Replacements in a minibinder on the surface of a LuxR-family transcriptional regulator

The target is a two-component transcriptional regulator of the LuxR family from Rhodobacterales. The binder is a minibinder of 92 residues. Every structure and outcome described here is a computational prediction; no assay has tested any of them.

Target sequence: MDRFSLLLCVEHRIYREGLQKALADRPEIRAVLACDGPAHMDRHALDGVDSVLVDVRANPSGDAAASVRTAFAAACGKPVVALGLDRDENALLASVEAGAAACVTVDQSIDDLDIIVQSVLKGDLVCPPRISRLLQEHLLQISYREREVHRLTKLSSREYQILSLLKDSLSNKLIARQLGLEVPTIKNHVHNIIVKLNVQSRTEAAAMLRGAGEALQ

Starting design: SMEDRRKYVKKVINYPKAVLVLVYLDEDGDAVVRYFKKGEEPVRITIPRGEFENEADVLRVIIDEAARRYGEDVMLVIVVAESEEEAEELLR

Predicted complex (target, then binder):
Amino acid sequence: MDRFSLLLCVEHRIYREGLQKALADRPEIRAVLACDGPAHMDRHALDGVDSVLVDVRANPSGDAAASVRTAFAAACGKPVVALGLDRDENALLASVEAGAAACVTVDQSIDDLDIIVQSVLKGDLVCPPRISRLLQEHLLQISYREREVHRLTKLSSREYQILSLLKDSLSNKLIARQLGLEVPTIKNHVHNIIVKLNVQSRTEAAAMLRGAGEALQ
Amino acid sequence: SMEDRRKYVKKVINYPKAVLVLVYLDEDGDAVVRYFKKGEEPVRITIPRGEFENEADVLRVIIDEAARRYGEDVMLVIVVAESEEEAEELLR
Repeated sequence: MDRFSLLLCVEHRIYREGLQKALADRPEIRAVLACDGPAHMDRHALDGVDSVLVDVRANPSGDAAASVRTAFAAACGKPVVALGLDRDENALLASVEAGAAACVTVDQSIDDLDIIVQSVLKGDLVCPPRISRLLQEHLLQISYREREVHRLTKLSSREYQILSLLKDSLSNKLIARQLGLEVPTIKNHVHNIIVKLNVQSRTEAAAMLRGAGEALQ
Repeated sequence: SMEDRRKYVKKVINYPKAVLVLVYLDEDGDAVVRYFKKGEEPVRITIPRGEFENEADVLRVIIDEAARRYGEDVMLVIVVAESEEEAEELLR
């Protein structure tokens, strides 16, 4: 049985507690952790979390993309799903461009959310045709990013941290110094990253993270 | 696992607000697109290899046909299979 765990980032306490309870009752869900916003995400809390759900309604300026961008930057490769979006096409597009793997609008139910999260975790594309046309020239690259993100979720937070430094072309020696670890420890992590991502080299591993983020910006 | 994927696929097919789209290349390299919506007959279309250059071309056809058949706001779930055989396993 493929049960999954969620980190729910919702600033409004009643919504956070209510949604956490409603999601925790679903059989597909192993655990629902919560925080009171994307700025308060703890990197270590993401170990064991499969997806981050971020509520964008708390931004009264209407800049839903800012909440998504903050969550995406903190998510360590876990897919980010934006909640509470108006059906405004520009807000949906901006959220996807900010890094959302999927969007849940205010008119969608918990049952809709369940399908959307499962689709994201399988690396599948889930969207209405209306939104897909707005993204048409980049849609395949979004789908590639979704599949790449799925592979990246298998990495631990430490492994993702190391992969980010590999993307920046740091040597194992420099990575070890930056993280306060021994070089052989870094080599073992790099090996595990290569195996988990099913690539052939550290260069291919770094390219996977670079391609997933850059190709869709 | 394949069993988990089958359960997920069946859940999508039986969800009234969703359309499952199963897409793969056949042995000739043609793109096969199959649509499943609860309460409607499945639809199968084939896009000949000579009519597309890349995945974006196939996706355009998928989206346009879905919009025409099922509307602009349906939850379209696009699942890429590796082959006809995998597609049949997912549907079993």

The starting design is predicted to sit on the target with two helices, a strand and the loops near them. Helix 1 of the binder lies along a polar stretch. There, binder Y8 rests against target Q118, S119, K122 and D124, and binder K11 forms salt bridges with target E28 and D114. Binder D4, near the start of the same helix, lies close to target D2, which carries the same negative charge. Helix 2 and strand 4 of the binder cover a greasier area. Binder L59 meets target L125, binder I63 meets P129, S132 and R133, and binder M75 reaches D112, I115, I116 and V126. The strand also pairs with the target through backbone hydrogen bonds, from binder L76 to C127 and from binder I78 to L125. Each variant below is made from the best design so far, the incumbent, and is compared with it.

1. The first variant carries D4S, in helix 1 of the binder. The aspartate it replaces sits near target D2, negative beside negative. Predicted verdict for the D4S variant: improved binder. It becomes the incumbent. S4 now lies against D2 and hydrogen-bonds to target K122, while binder E72 gains a hydrogen bond to the backbone of R130. Relief of the like-charge repulsion is the likely reason.

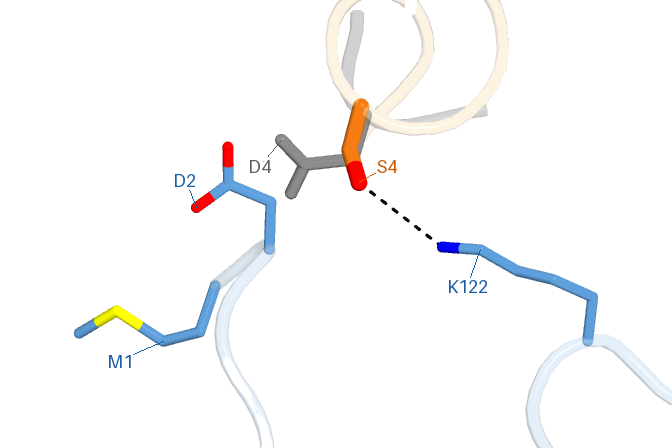
Close-up of D4S with target residues M1, D2 and K122; the old side chain is gray, the new one orange and the target blue. Only one of the repeated predictions is pictured each time, with dashes for its possible hydrogen bonds; the discussion ignores those that don't recur across predictions.

2. V74I lies in the loop before strand 4, where the valine rests against target P129. Predicted affinity class for V74I: unaltered. The incumbent stays. Isoleucine makes the same contact with P129, and a backbone hydrogen bond between binder E72 and target R130 disappears. The slightly larger side chain probably finds little new surface to cover.

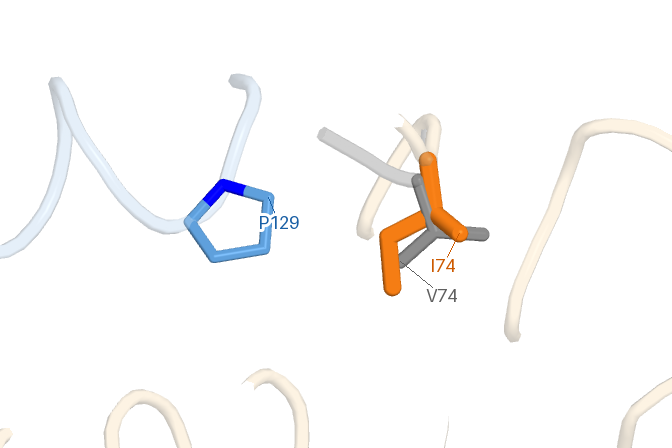
Close-up of V74I beside target P129.

3. A67G falls in helix 2, where the alanine's small side chain touches target P129. It seems that A67G, when placed in the incumbent, is favorable to predicted binding, and the variant becomes the new incumbent. Glycine has only slight contact with P129. Nearby, binder R60 now lies against target R133 despite their like charges, and I63 reaches C127 but leaves S132 and R133. S4 loses its hydrogen bond to K122. The smaller residue may let the helix settle differently, but this mixed set of contacts does not fully explain the gain.

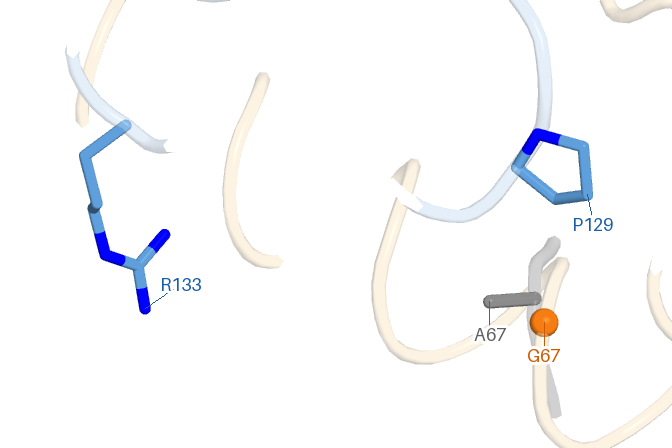
Close-up of A67G with target residues P129 and R133.

4. V80M is at the end of strand 4, where the valine only grazes target D124. Summary for V80M: a neutral change, by prediction. The incumbent is kept. Methionine meets D124 no more firmly. Elsewhere, S4 regains its hydrogen bond to K122 and binder E55 forms a salt bridge with R147, but L59 leaves Q136, R60 leaves R133 and I63 leaves I131. These gains and losses may roughly cancel.

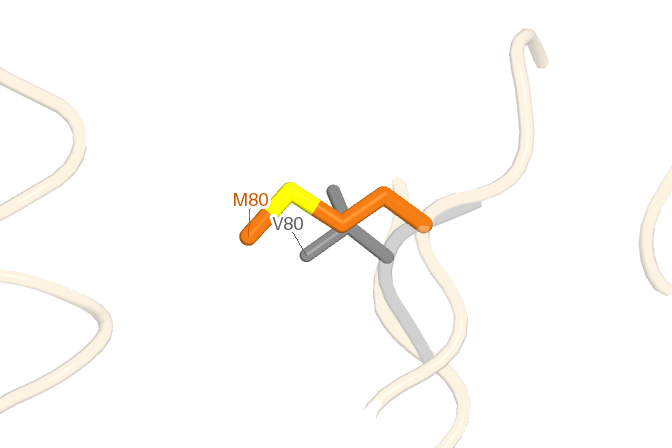
Close-up of V80M, with no target residue near enough to be drawn.

5. G67I returns to position 67 in helix 2, where the incumbent's glycine has slight contact with target P129. Predicted verdict for the G67I variant: impaired binder. The incumbent remains in place. Isoleucine does press against P129, and binder D73 gains a salt bridge with R130, yet R60 moves away from R133. More contact at this one point does not mean a better complex; the likely difficulty is the bulk of the side chain.

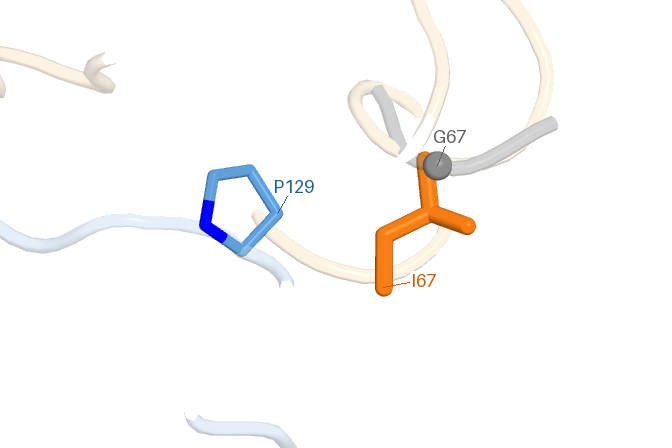
Close-up of G67I beside target P129.

6. M75Y changes the middle of the interface. In strand 4, the methionine lies against target I115, I116 and V126. Predicted affinity class for M75Y: severely compromised. The incumbent stands. Tyrosine keeps those three neighbors and adds D112 and P128, but binder I63 loses P129 and I131, and V74 loses P129. The large ring probably disturbs the hydrophobic contacts around it.

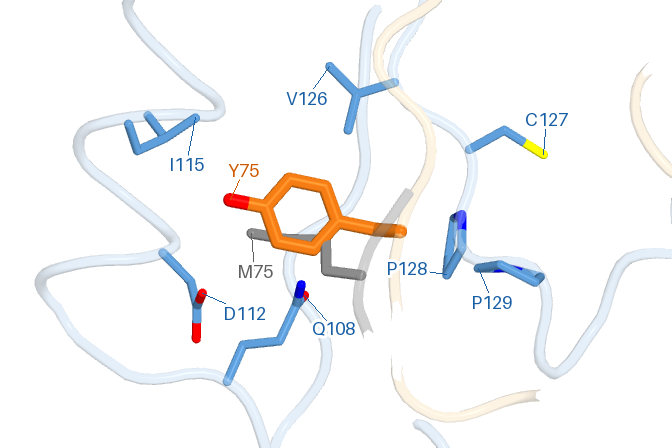
Close-up of M75Y with target residues Q108, D112, I115, V126, C127, P128 and P129.

7. L59Q is in helix 2, where the leucine covers target L125 and Q136. It seems that L59Q, when placed in the incumbent, is unfavorable to predicted binding, so the incumbent is retained. Glutamine leaves L125 and has only weak contact with Q136, Q141 and S143. R60 also loses R133, and I63 loses C127. S4 regains its hydrogen bond to K122, which does not make up the difference. A polar side chain is probably a poor partner for L125.

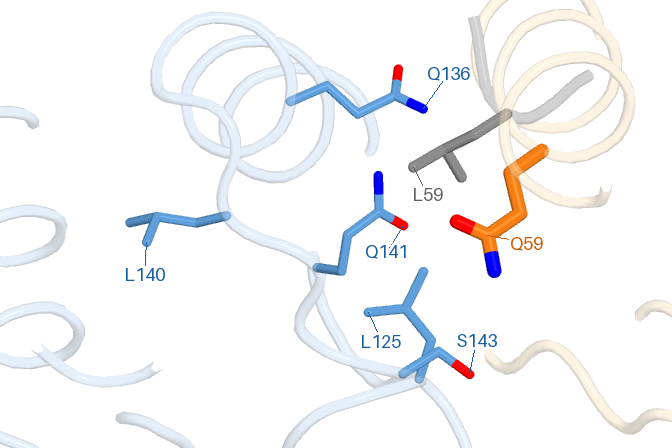
Close-up of L59Q with target residues L125, Q136, L140, Q141 and S143.

8. V77D puts an acid in strand 4, where the valine lies at the edge of contact with target I115, S119, L125 and V126. Summary for V77D: a large setback, by prediction. The incumbent is unchanged. The model no longer settles on a reliable placement for the binder, so no new contacts can be read. A negative charge set among mostly hydrophobic neighbors is the likely cause.

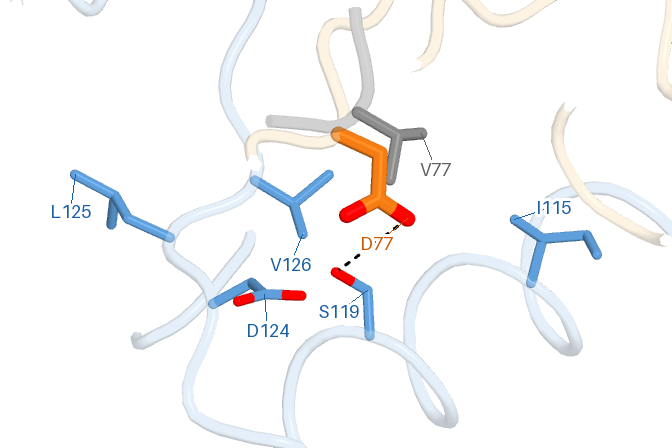
Close-up of V77D with target residues I115, S119, D124, L125 and V126.

9. M75N tests the central strand position again, replacing the methionine that lies against target I115, I116 and V126. Predicted verdict for the M75N variant: badly impaired binder. The incumbent carries on. Here too the modelled placement is unreliable and offers no contacts to interpret. Asparagine is shorter and polar, and it probably cannot replace the methionine's hydrophobic contact.

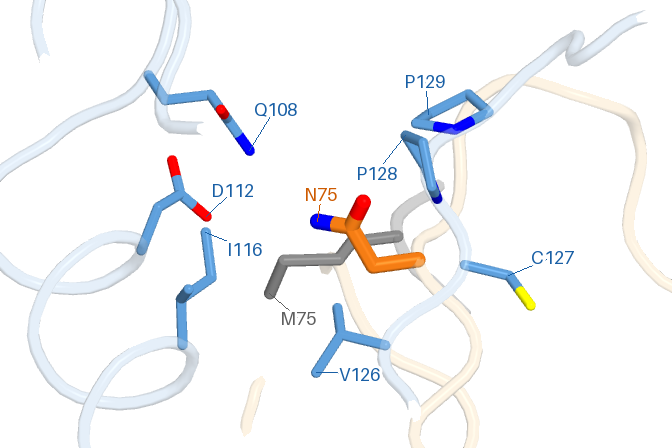
Close-up of M75N with target residues Q108, D112, I116, V126, C127, P128 and P129.

10. R5Y + Y15H + E55A + V80M makes four replacements at once. In helix 1, R5 only skims target K122 and D124. In the loop after it, Y15 hydrogen-bonds to S109 and D112 and lies against D111, D112 and I115. In helix 2, E55 touches L140 and Y144, with a hydrogen bond to Y144. In strand 4, V80 grazes D124. Predicted affinity class for R5Y + Y15H + E55A + V80M: greatly improved. This variant is the new incumbent. Y5 settles against K122 and D124 and hydrogen-bonds to D124. H15 keeps D112 and I115, A55 keeps Y144, and M80 now reaches L125 and Y144, with a backbone hydrogen bond to R147. The salt bridge from binder K17 to D112 is lost. V80M was neutral alone in an earlier incumbent, but the credit cannot be divided among the four.

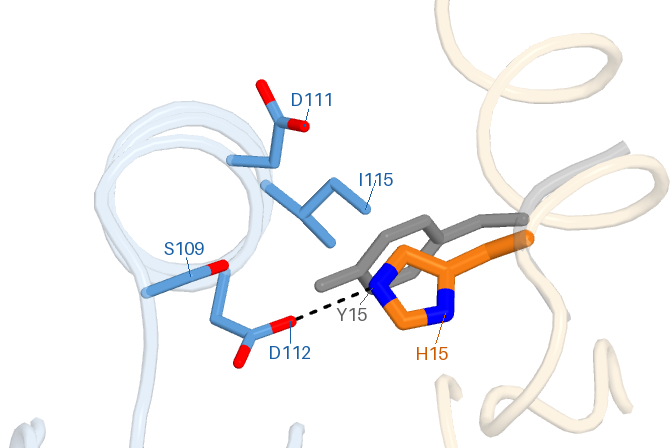
Close-up of Y15H with target residues S109, D111, D112 and I115.

11. S4D restores the aspartate of the starting design in helix 1, replacing a serine that lies against target D2. It seems that S4D, when placed in the incumbent, is inconsequential for predicted binding, and the incumbent stays. D4 hydrogen-bonds to the backbone of target M1, and binder D64 gains a salt bridge with R133, while binder S1 loses its hydrogen bonds to D2. The effect of charge at position 4 therefore appears to depend on the residues around it.

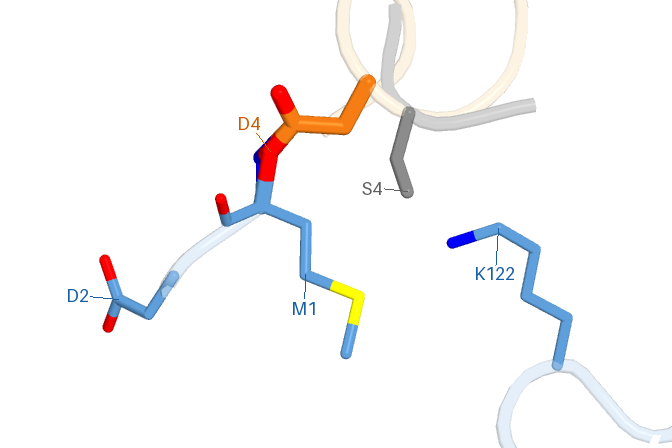
Close-up of S4D with target residues M1, D2 and K122.

12. Y5F removes a single hydroxyl from helix 1. The tyrosine lies against target K122 and D124 and hydrogen-bonds to D124. Summary for Y5F: a large setback, by prediction. The incumbent is kept. F5 still covers K122 but has lost D124 altogether, S1 loses its hydrogen bonds to D2, and A55 leaves Y144. The missing hydroxyl, and with it the polar link to D124, is the likely reason.

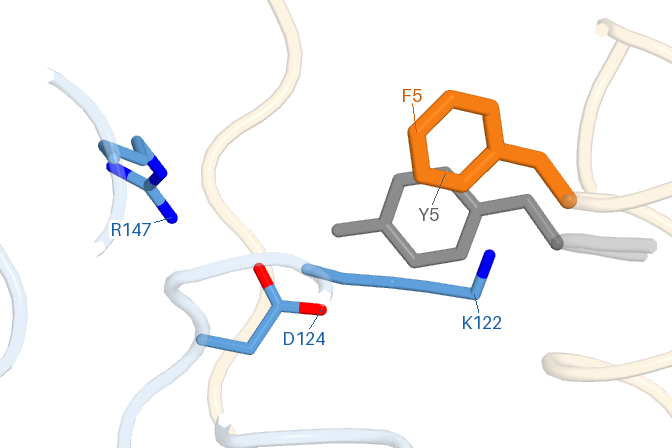
Close-up of Y5F with target residues K122, D124 and R147.

13. I63E places an acid in helix 2, where the isoleucine fills a site formed by target C127, P129, I131 and Q136. Predicted verdict for the I63E variant: badly impaired binder. The incumbent holds. Glutamate has only faint contact with R133 and Q136, and binder V12 loses I115. A charged group probably cannot replace the hydrophobic contact, even with the positive R133 nearby.

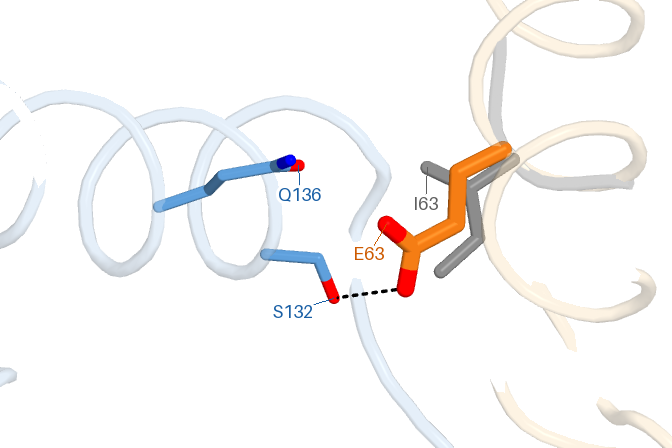
Close-up of I63E, with the old binder laid onto the new pose, and target residues S132 and Q136.

14. Y5M + A55P + E72A + L76Q spans both helices, a loop and strand 4. Y5 holds target K122 and D124; A55 touches Y144; E72 forms a salt bridge with R130 and a backbone hydrogen bond to R87; L76 covers C127, P128 and P129 and pairs with the C127 backbone. Predicted affinity class for Y5M + A55P + E72A + L76Q: severely compromised. The incumbent remains. M5 loses D124, A72 loses the salt bridge, and Q76 keeps C127 but leaves both prolines. P55 still touches Y144. The combined loss of polar and hydrophobic contacts fits the result, but no single replacement can be blamed.

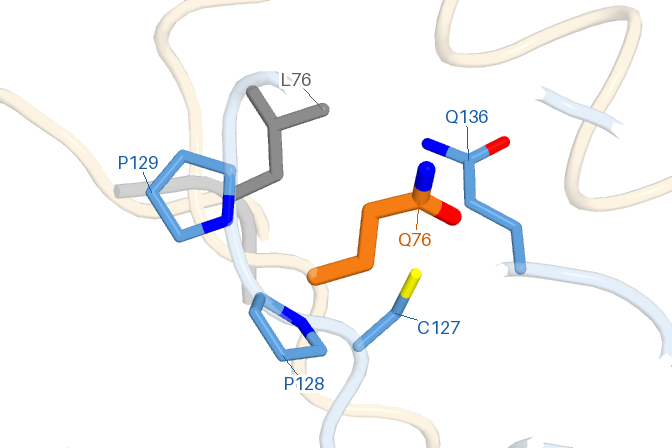
Close-up of L76Q with target residues C127, P128, P129 and Q136.

15. S4G + Y8I + H15W + D64L changes three positions in or just after helix 1 and one in helix 2. S4 lies against target D2. Y8 rests on Q118, S119 and K122, with hydrogen bonds to S119 and D124. H15 hydrogen-bonds to D112 and touches I115, and D64 is only loosely near R133. It seems that S4G + Y8I + H15W + D64L, when placed in the incumbent, is strongly unfavorable to predicted binding. The incumbent is retained. The binder shifts on the target. G4 and L64 have no lasting contact, I8 keeps Q118 and K122 without the hydrogen bonds, and W15 gains I116. Loss of the polar contacts of Y8 may contribute, but the four effects cannot be separated.

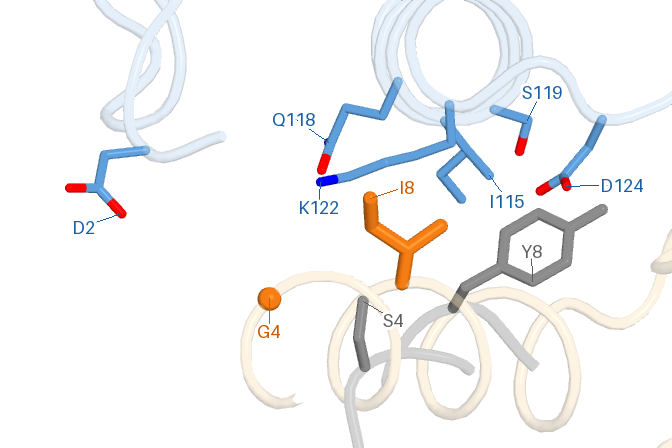
Close-up of Y8I + S4G with target residues D2, I115, Q118, S119, K122 and D124.

16. Y5F + R60F + M75N + L76A combines two replacements already seen alone with two new ones. Y5 holds target K122 and D124, R60 lies against the like-charged R133, M75 covers I115, I116 and V126, and L76 covers C127, P128 and P129. Summary for Y5F + R60F + M75N + L76A: a large setback, by prediction. The incumbent is unchanged. No dependable placement emerges, so there are no contacts to read. Y5F and M75N were each strongly unfavorable alone, which is enough to expect this result; the parts played by R60F and L76A stay unknown.

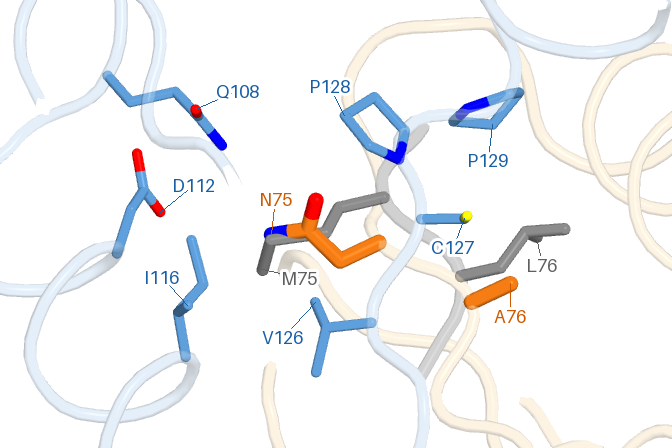
Close-up of M75N + L76A with target residues Q108, D112, I116, V126, C127, P128 and P129.

The best design overall is the variant from trial 10, predicted to be far better than the starting design. It differs from the start by D4S, R5Y, Y15H, E55A, A67G and V80M.

Final design: SMESYRKYVKKVINHPKAVLVLVYLDEDGDAVVRYFKKGEEPVRITIPRGEFENAADVLRVIIDEAGRRYGEDVMLVIVMAESEEEAEELLR

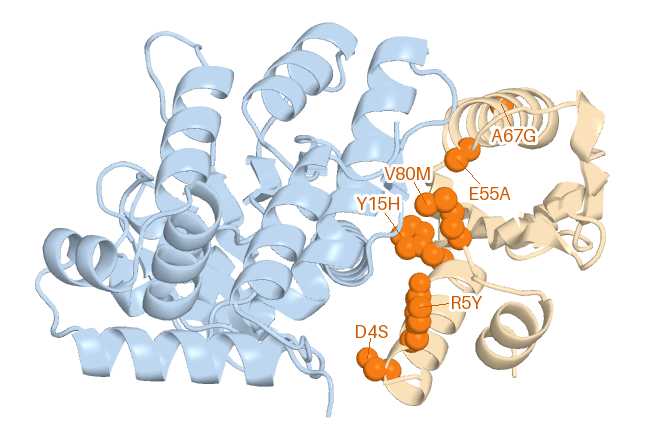
The whole final complex, with the target pale blue, the binder pale orange and the side chains that differ from the start shown as orange spheres.

What this target wants from a binder

The predictions favor a binder that matches two kinds of surface. The first is hydrophobic, formed by target I115, I116, L125, V126, C127, P129 and I131. Binder position 75 is best served by methionine: the larger tyrosine and the polar asparagine both fare far worse. Leucine at 59 and isoleucine at 63 are favored over the polar or charged residues tried there, and valine at 77 over aspartate. Position 74 accepts valine or isoleucine equally.

The second surface is polar, around target D2, K122 and D124. Tyrosine at binder position 5 suits it, touching K122 and hydrogen-bonding to D124. Phenylalanine there is far worse, and methionine appears only in a failing combination. At position 4, serine is favored over aspartate in the starting design, but the two are equivalent in the final one.

Size matters at position 67, near target P129, where glycine is favored over both alanine and isoleucine. Filling a gap is not always a gain.

Some questions stay open. Histidine at 15, alanine at 55 and methionine at 80 belong to the best design, but their separate worth is unknown, apart from the neutral result for methionine in an earlier setting. Tyrosine at 8, glutamate at 72 and leucine at 76 make plausible contacts, yet were changed only in groups. The main things to avoid are charged or polar side chains against the hydrophobic surface, excess bulk at 67 and 75, and loss of the tyrosine hydroxyl at 5.